# Substitutions in a minibinder against Aneurinibacillus maleate cis-trans isomerase

The target was maleate cis-trans isomerase from Aneurinibacillus, possibly a single domain of it. The binding site spanned strands, loops and helices, and mixed aromatic and aliphatic side chains with charged ones.

Target sequence: MCYCEETYGIEQYQLKEGKLFKSWNERITFYYDPNEGERQTDYLANNLGWFVVSSKLKRVLDSLEKGNIQYFPVRIIDKCTNEPLEGYFVANIINVVDALCLEHSKDSVFELDGEKIYSVQKYALTKENVAGNHIIKLKGDEIPVFVSEKFREEIEKNGIIGCDFQEVKVV

Starting minibinder, 63 residues: GAYRLFTKQERETSEYINSLSEEEILEAKKKVRDEKGLDPSDPKNKFIYLRGVFMMLFAKLFN

The predicted pose of the binder on its target:
């Protein structure tokens, strides 16, 4: 699992909201702990909830998506050896689709200062609005990432390590 | 079909977070806001990453 404490003025939410980002700092560094979670994977778990991907995973993403993912080079240092893990990026998915079907979802809704926040336990997505997309974020609940069957198949075919998939309802 | 994408670590904590009440989720997000000195009225607080908080807490408890 990776930890980043210094983001050089970048807010955590700016890489999670599904919007184009222009102010990356290549000095951003995650410290990898080999004793926590899965060892060095292609999708690294981290304290910021950012989509930290290897070059191998980036190549699969590039094969499936054009212009909907930004990639920013990021430093990963093994905190035990002080050696770098090369070829990692923060991926920013900017394809925000209005595909969340609350009617067929199991969710809780709460408000924070006039804004609705969804805590969805079981997702349902609209078939019409997901069609033709391979990797998306949902309008109104932008933190989670949703992928197509084709995406899952390509991930497995290419031996990508560290991705876990939960099937969701499509209505 | 369609799939939600996780890291394995995120998946392991996701069911725990889904079992929390609305009040428990709000209290956890408030604690993170207070620790980081964030403005409580900022709508960007919806992006607080609770799974990361719980993964860190579990690592400390079992190490």
């Amino acid at each position: 699992m990776c930890y980043c404490e210094e983001t050089y003025g970048i807010e955590q939410y700016q890489l999670k909201e599904g919007k184009l980002f222009k102010s990356w700092n290549e000095r951003i560094t995650f410290y990898y702990d080999p004793n926590e979670g899965e060892r060095q994977t292609d999708y690294l778990a981290n304290n910021l909830g950012w989509f930290v991907v290897s070059s191998k995973l980036k190549r699969v993403l590039d094969s499936l998506e054009k212009g909907n993912i930004q990639y920013f080079p990021v430093r990963i240092i093994d905190k035990c050896t002080n050696e770098p893990l090369e070829g990692y990026f923060v991926a920013n998915i900017i394809n925000v689709v209005d595909a969340l079907c609350l009617e067929h979802s199991k969710d809780s809704v709460f408000e924070l200062d006039g804004e609705k926040i969804y805590s969805v336990q079981k997702y349902a997505l609209t078939k019409e609005n997901v069609a033709g997309n391979h990797i998306i974020k949902l309008k109104g609940d932008e933190i989670p990432v949703f992928v197509s069957e084709k995406f899952r198949e390509e991930i497995e075919k290419n031996g990508i390590i560290g991705c876990d998939f939960q099937e969701v309802k499509v209505v | 079909g369609a799939y939600r994408l996780f890291t394995k670590q995120e998946r392991e904590t996701s069911e725990y977070i889904n079992s929390l009440s609305e009040e428990e989720i709000l209290e956890a997000k408030k604690k993170v806001r207070d620790e980081k000195g964030l403005d409580p009225s900022d709508p960007k607080n919806k992006f607080i990453y609770l799974r990361g908080v719980f993964m860190m807490l579990f690592a400390k408890l079992f190490n």

In the starting model, the binder's N-terminal strand formed backbone hydrogen bonds with target residues including Val145, Val147, Asp164 and Gln166. Its second helix rested against target Phe110, and its third reached target Tyr13 and Ile143.

All structures and changes in binding described here came from calculation, not from experiment. Each trial was built on and compared with the best design up to that point, called the incumbent. Residues belong to the binder unless marked as the target's.

## Trial 1: Arg4→Thr + Leu5→Gly

Arg4→Thr + Leu5→Gly was predicted to be very harmful. In the incumbent's strand, Arg4 lay against target Pro144 and Phe146, while Leu5 sat among target Tyr43, Phe51, Val145, Val147, Cys163 and Phe165. The variant could not be placed reliably on the target. Glycine may have emptied that hydrophobic pocket and loosened the strand, but the substitutions were not tested separately.

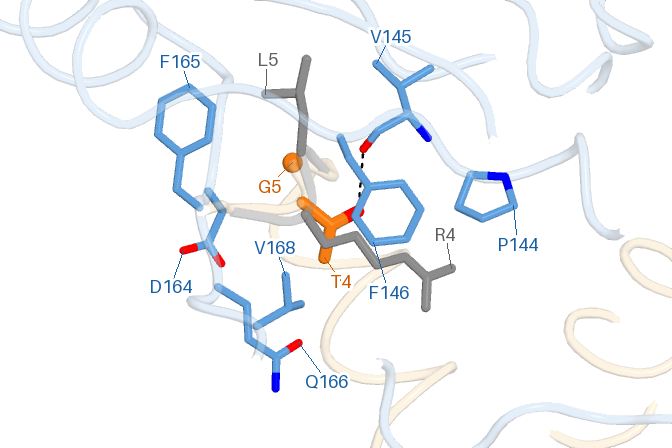
Arg4→Thr + Leu5→Gly near target Pro144, Val145, Phe146 and Phe165, with old side chains in gray, new ones in orange and target residues in blue. Dashes in these pictures mark polar contacts in a single prediction; the text follows the consensus of the predictions, so the two can differ.

## Trial 2: Arg4→Gln

Predicted binding was essentially unchanged by Arg4→Gln, and the starting design remained the incumbent. Glutamine kept the contacts with target Pro144 and Phe146 and the backbone hydrogen bond to target Gln166, suggesting that this strand position did not need a positive charge.

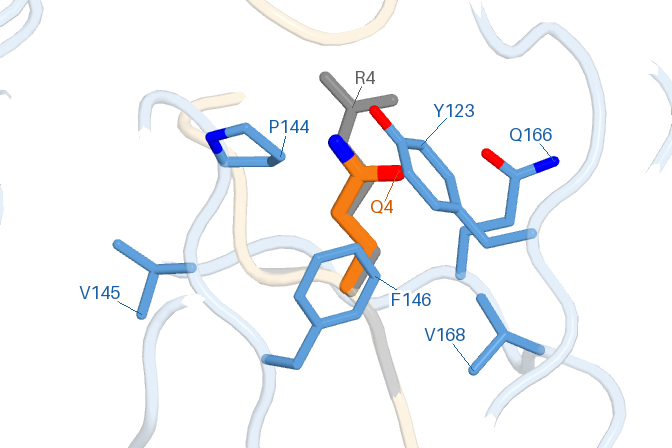
Arg4→Gln with target Pro144, Phe146 and Gln166.

## Trial 3: Leu26→Ile + Phe47→Ile

Leu26→Ile + Phe47→Ile was predicted to be harmless, but offered no gain and was not kept. In the second helix, Ile26 met target Phe110 as leucine had. In the third, Ile47 retained target Tyr13 and Ile143 but no longer reached target Lys16 and Glu17. The hydrophobic contacts that survived may have been the more useful ones.

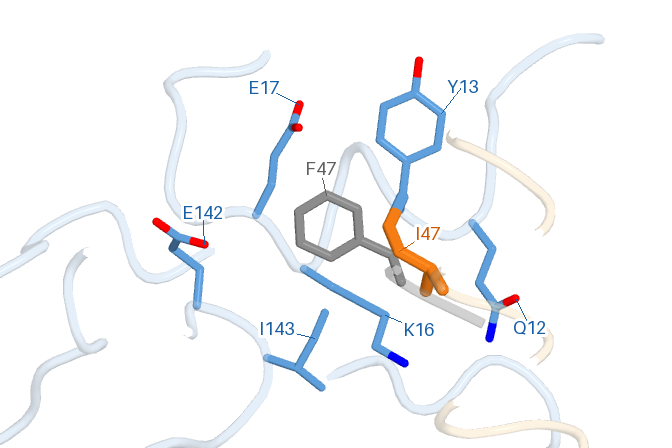
Phe47→Ile with target Tyr13, Lys16, Glu17 and Ile143.

## Trial 4: Gly1→Glu

The calculation was indifferent to Gly1→Glu, so glycine stayed. Either terminal residue hydrogen-bonded to target Glu149 through the main chain, an interaction that requires no particular side chain.

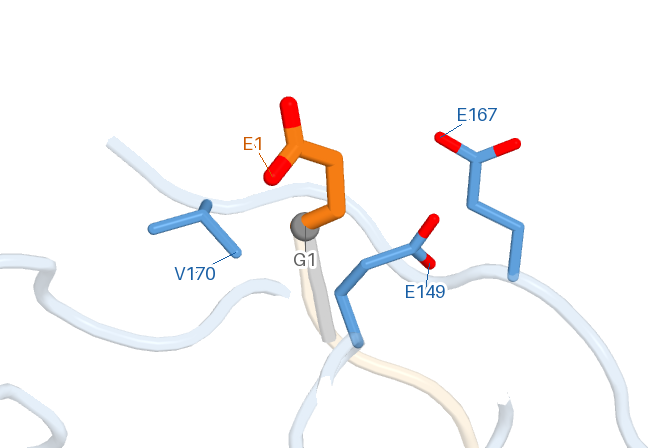
Gly1→Glu with target Glu149, Glu167 and Val170.

## Trial 5: Asn18→Asp + Lys46→Tyr

With Asn18→Asp + Lys46→Tyr, predicted binding stayed about the same and the incumbent stood. Asn18 in the first helix had leaned on target Gln121, which aspartate only grazed. Tyr46 in the third helix exchanged lysine's salt bridge to target Glu115 for a hydrogen bond to the backbone of target Tyr118, possibly an even trade.

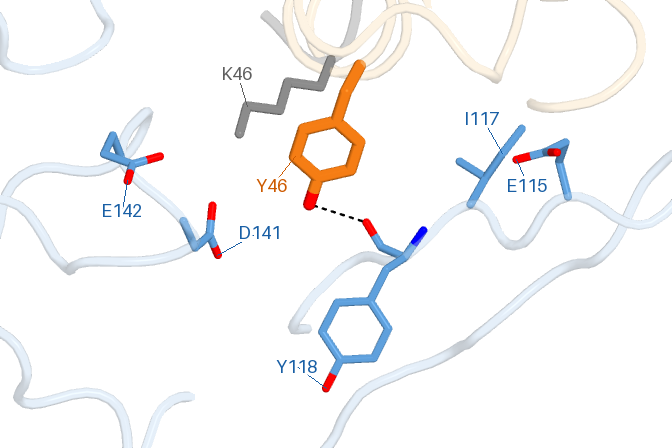
Lys46→Tyr with target Glu115, Ile117 and Tyr118.

## Trial 6: Arg4→Ile

Arg4→Ile gave neither a better nor a poorer predicted binder and was set aside. Isoleucine preserved the backbone bond to target Gln166 and the contact with target Phe146, while leaving target Pro144 for Tyr123 and Val168. Elsewhere, Phe6 gained contact with target Asp164 and Leu26 lost target Phe110. Branched side chains such as isoleucine generally suit strands, but no net advantage appeared.

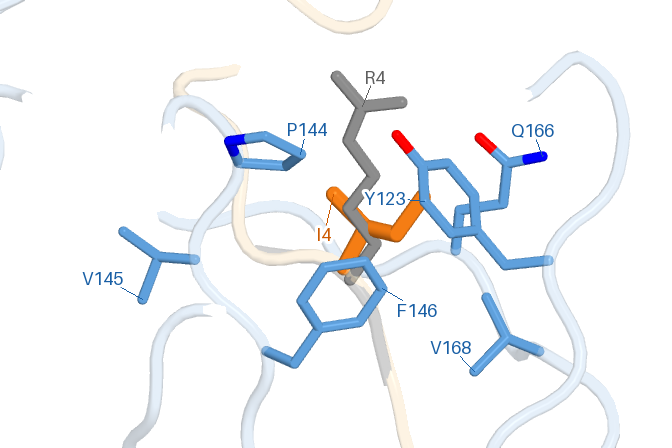
Arg4→Ile with target Tyr123, Phe146 and Val168.

## Trial 7: Glu22→Ile

Glu22→Ile was predicted to be harmless and was not carried forward. This second-helix position stayed against target Phe110, and isoleucine also touched target Ser108. A nonpolar side chain beside the aromatic ring apparently offered little more than glutamate's methylene groups had.

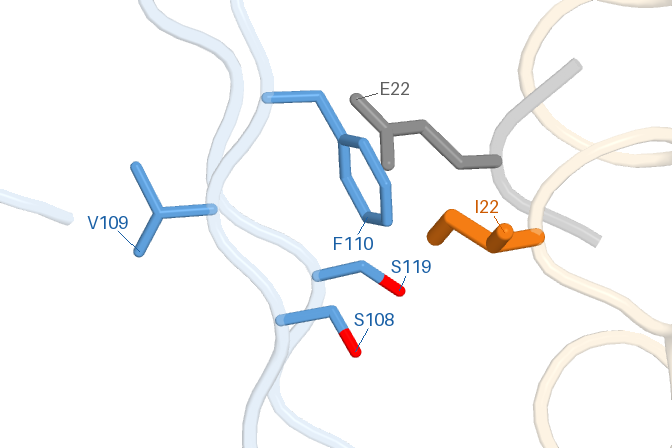
Glu22→Ile with target Ser108 and Phe110.

## Trial 8: Glu22→Val + Pro43→Asn

The modelled interface neither improved nor deteriorated with Glu22→Val + Pro43→Asn, leaving the incumbent in place. Valine, like glutamate and isoleucine, contacted target Phe110. Position 43 in the third helix made no lasting contact with the target as either residue.

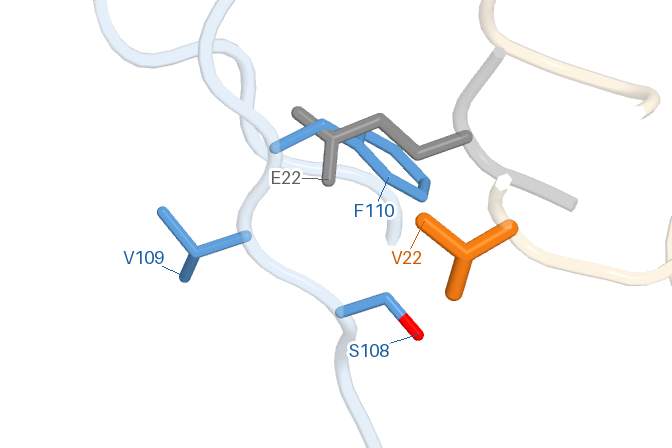
Glu22→Val with target Ser108, Val109 and Phe110.

## Trial 9: Leu26→Arg

Leu26→Arg left predicted binding about level and was not adopted. Leucine had touched target Phe110, whereas arginine found no consistent partner, and Leu50 gained contact with target Ile143. As in trial 6, the contact made by Leu26 appeared dispensable.

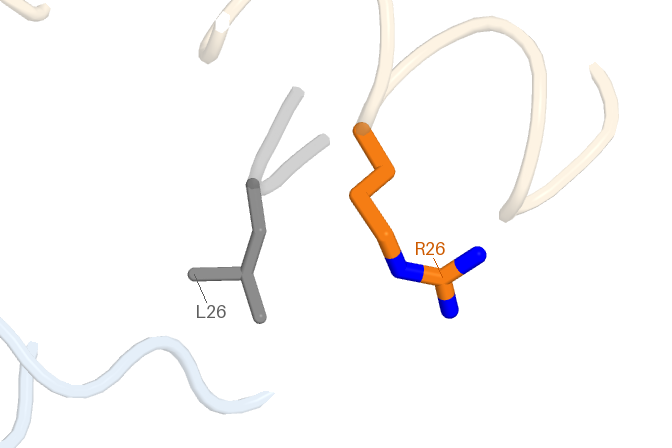
Leu26→Arg, with the old binder overlaid on the new pose and no target residue near enough to draw.

## Trial 10: Arg51→Leu

Arg51→Leu was strongly favored by the calculation, and the variant became the incumbent. Arginine in the third helix had only brushed target Ile143, while leucine nestled against target Gln12, Tyr13, Lys16 and Ile143. Contacts also formed between Lys29 and target Phe110, Pro40 and target Asp113, and Ile48 and target Tyr13, although Tyr3 lost its hydrogen bond to target Arg152.

A compact nonpolar residue probably suited the tyrosine ring and isoleucine of this patch better than a long cation did, particularly beside a target lysine. The gains at distant positions suggested that the helices had also settled more closely onto the target.

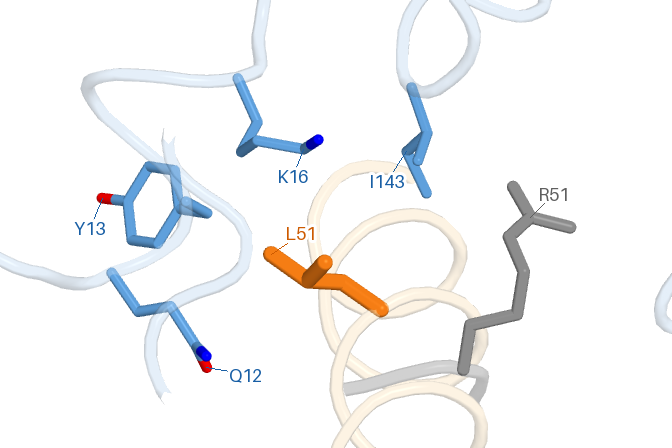
Arg51→Leu with target Gln12, Tyr13, Lys16 and Ile143, the old binder overlaid on the new pose.

## Trial 11: Pro40→Arg

Pro40→Arg made no appreciable difference to predicted binding and was not retained. Both residues contacted target Asp113 from a binder loop, and arginine formed no salt bridge with it. Lys46 gained polar interactions with target Gly140 and Glu142, while Phe47 lost target Lys16.

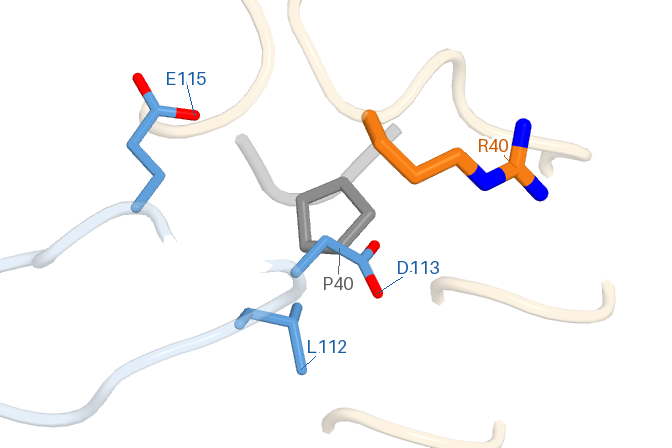
Pro40→Arg with target Leu112, Asp113 and Glu115.

## Trial 12: Leu5→Met + Arg11→Ser

The modelled interface deteriorated sharply with Leu5→Met + Arg11→Ser, and the pair was rejected. Methionine kept the backbone bond to target Val145 and still met target Val147, Phe151 and Phe165, but lost leucine's packing against target Tyr43, Phe51, Val145 and Cys163. In the first helix, Ser11 replaced the salt bridge to target Asp164 with a hydrogen bond and no longer reached target Phe165 or Gln166. A poorly filled pocket, weaker polar anchoring or both could have been responsible.

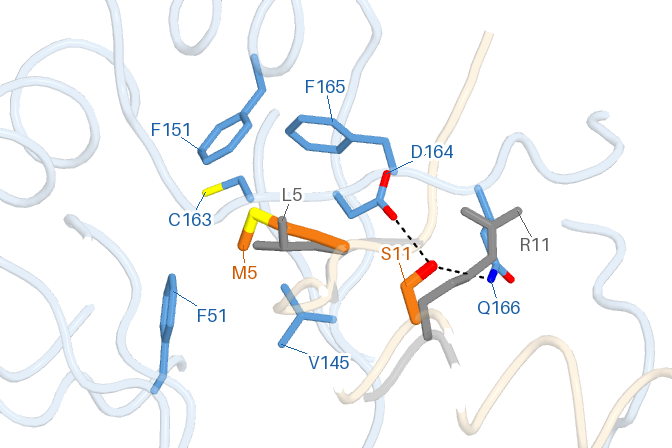
Leu5→Met + Arg11→Ser with target Phe51, Val145, Phe151, Asp164 and Phe165.

## Trial 13: Pro40→His

The calculation showed no preference for Pro40→His, so proline remained. Histidine gave up the contact with target Asp113, while Arg33 lost target Leu112 and Phe47 lost target Lys16. New polar interactions, from Tyr3 to target Arg152 and from Lys46 to target Gly140 and Glu142, may have compensated.

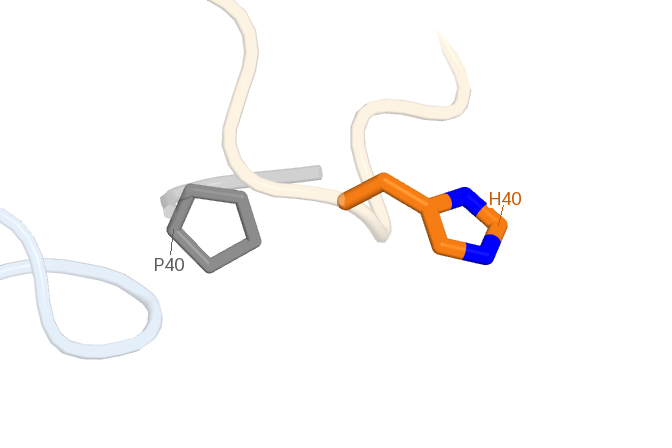
Pro40→His, with the old binder superimposed on the new pose and no target residue close enough to show.

## Trial 14: Phe58→Met

Predicted binding was reduced by Phe58→Met, which was discarded. The third-helix phenylalanine had touched target Met1 and Asn46, and methionine reached only the former. Arg33 also lost target Leu112, although Tyr3 gained a hydrogen bond to target Arg152 and Asn18 a contact with target Gln121. The ring's broader surface may have mattered in this incumbent, but the mixed changes left the cause uncertain.

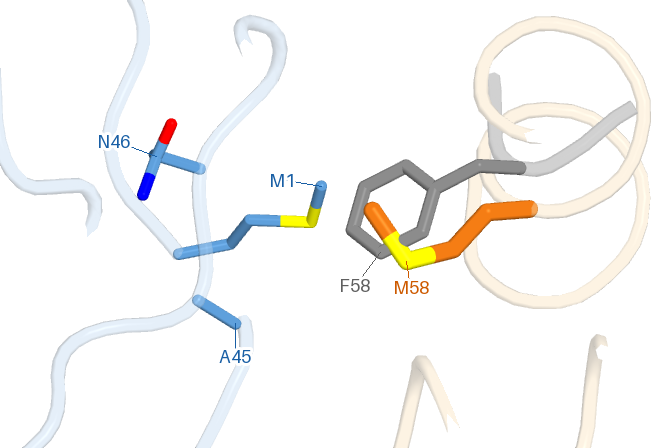
Phe58→Met with target Met1, Ala45 and Asn46.

## Trial 15: Arg11→Phe + Phe47→Leu

Arg11→Phe + Phe47→Leu was predicted to be harmless, without displacing the incumbent. Phe11 lay against target Asp164 and Gln166 but lacked arginine's salt bridge and hydrogen bond. Leu47 kept target Tyr13, Glu17 and Ile143 while releasing target Lys16 and Glu142. The salt bridge from position 11 thus seemed inessential here, hinting that trial 12 had suffered from the change at Leu5 or from serine's small size.

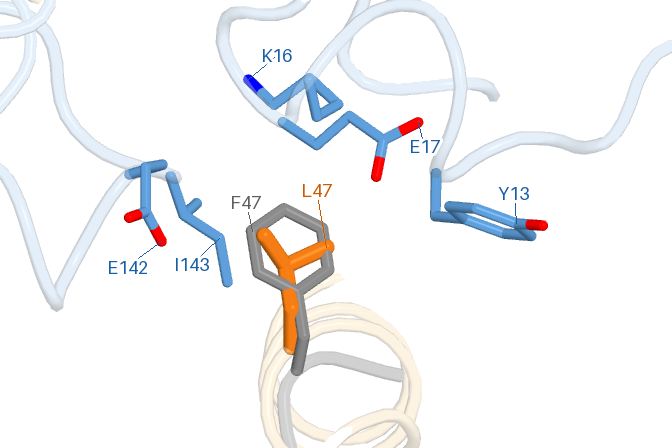
Phe47→Leu with target Tyr13, Glu17 and Ile143.

## Trial 16: Arg4→Ile

Repeated in the design carrying Leu51, Arg4→Ile again left predicted binding unchanged and was not kept. Isoleucine contacted target Tyr123, Phe146, Gln166 and Val168 in place of arginine's packing against target Pro144 and Phe146. Arginine, glutamine and isoleucine all maintained the backbone bond to target Gln166, which may explain their equivalence.

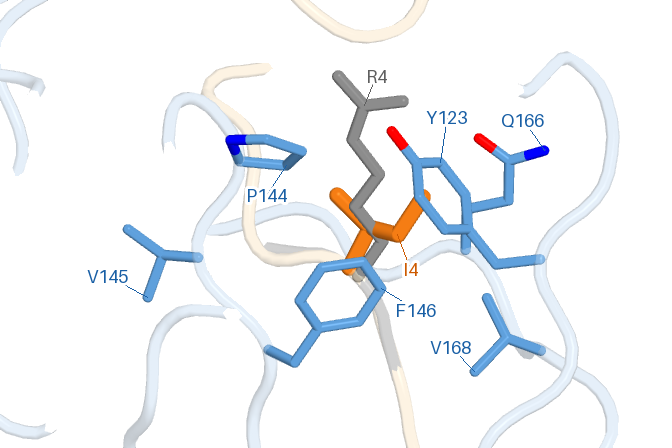
Arg4→Ile with target Tyr123, Phe146, Gln166 and Val168.

## Trial 17: Lys29→Met

Lys29→Met produced a better predicted binder and was carried forward alongside Leu51. Lysine in the second helix had contacted target Phe110, and methionine extended this to target Ile117. A flexible, uncharged chain plausibly matched these hydrophobic residues better.

Other shifts may have contributed. Lys8 formed a salt bridge with target Glu38 and Asn45 a hydrogen bond with target Glu115, while Pro40, Phe47 and Leu51 lost contact with target Asp113, Lys16 and Ile143, respectively.

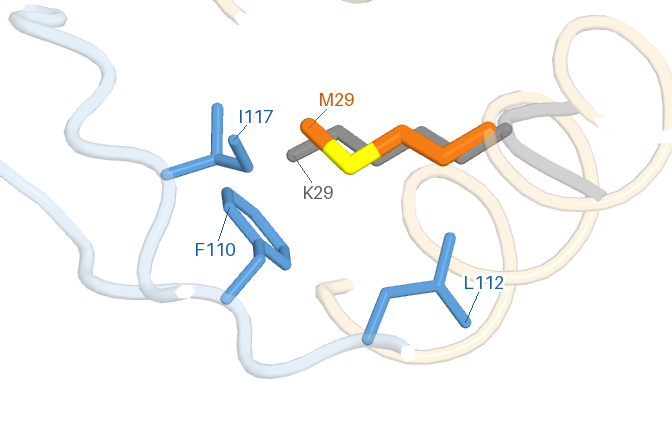
Lys29→Met with target Phe110, Leu112 and Ile117.

## Trial 18: Tyr3→Phe + Tyr49→Leu

Tyr3→Phe + Tyr49→Leu was predicted to be helpful, and both substitutions entered the incumbent. On the strand, Phe3 lost the hydrogen bond to target Arg152 but kept the backbone pairing with target Val147 and the packing against target Glu149, Arg152, Phe165, Gln166 and Glu167. In the third helix, Leu49 retained target Ile117 and released target Leu112.

Pro40 now met target Leu112 and Asp113, and Arg33 met target Asp113, whereas Asn45 lost target Glu115 and Lys46 its salt bridge to target Glu142. The smaller residue at position 49 may have let that part of the target fit differently, but neither substitution could be credited alone.

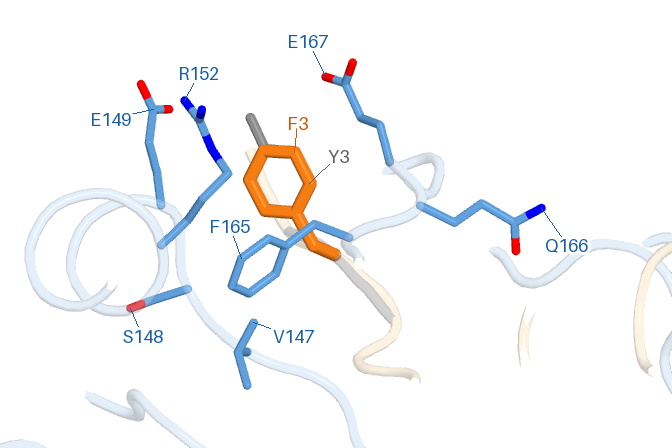
Binder Tyr3→Phe with target Val147, Glu149, Arg152 and Phe165.

## Trial 19: Phe58→Met

In this incumbent, Phe58→Met left predicted binding about the same, and phenylalanine was retained. Methionine again kept target Met1 and lost target Asn46, and the backbone of Phe62 lost a hydrogen bond to target Tyr3. The contacts did not explain why a substitution disfavored in trial 14 was now tolerated.

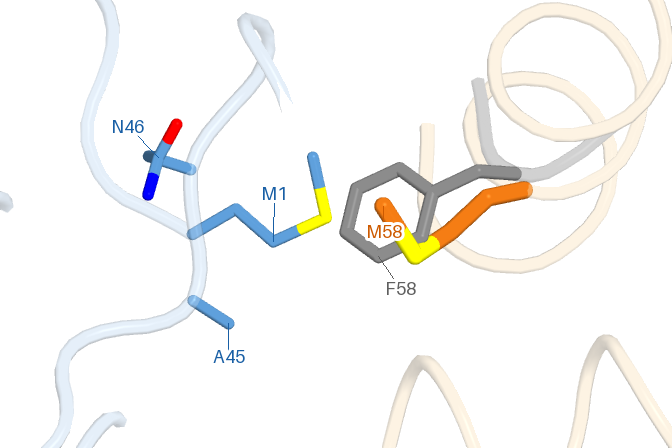
Phe58→Met beside target Met1, Ala45 and Asn46.

## The design with Tyr3→Phe + Lys29→Met + Tyr49→Leu + Arg51→Leu

The incumbent from trial 18 was the best design overall. It was a far better predicted binder than the start, and its interface was modelled with confidence.

Final sequence: GAFRLFTKQERETSEYINSLSEEEILEAMKKVRDEKGLDPSDPKNKFILLLGVFMMLFAKLFN

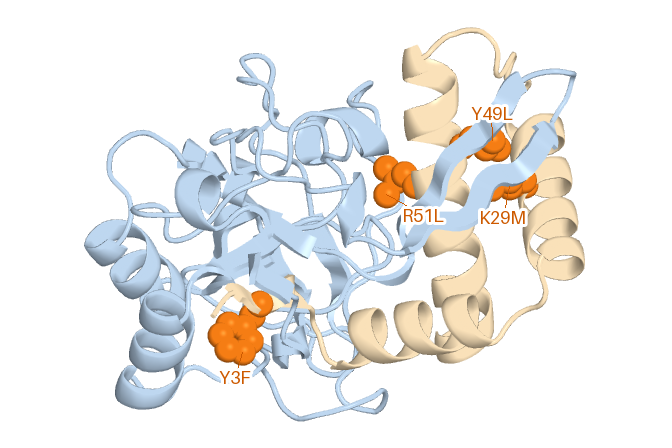
The whole final complex, with the target in pale blue, the binder in pale orange and side chains that differ from the start as orange spheres.

## What the predictions favored

The predictions favored a binder strand paired with the target backbone, with leucine at position 5 filling the pocket around target Phe51, Val145 and Phe165. Position 3 was aromatic throughout, and its hydroxyl appeared unnecessary. Position 11 accepted arginine or phenylalanine, both large enough to reach target Asp164 and Gln166. Both large predicted losses involved replacing Leu5, each time with a second substitution, so changing it appeared risky, as did shortening residue 11 along with it.

On the helices, the calculation favored nonpolar over positively charged side chains at two places: leucine at 51 against target Tyr13 and Ile143, the largest gain, and methionine at 29 against target Phe110 and Ile117. Leucine at 49 was favored together with phenylalanine at 3. Position 47 accepted each hydrophobic residue tried, and phenylalanine was the safer choice at 58. Substitutions at positions 1, 22, 26 and 40, and single substitutions at 4, changed little, so an added contact or a more hydrophobic residue did not by itself improve predicted binding.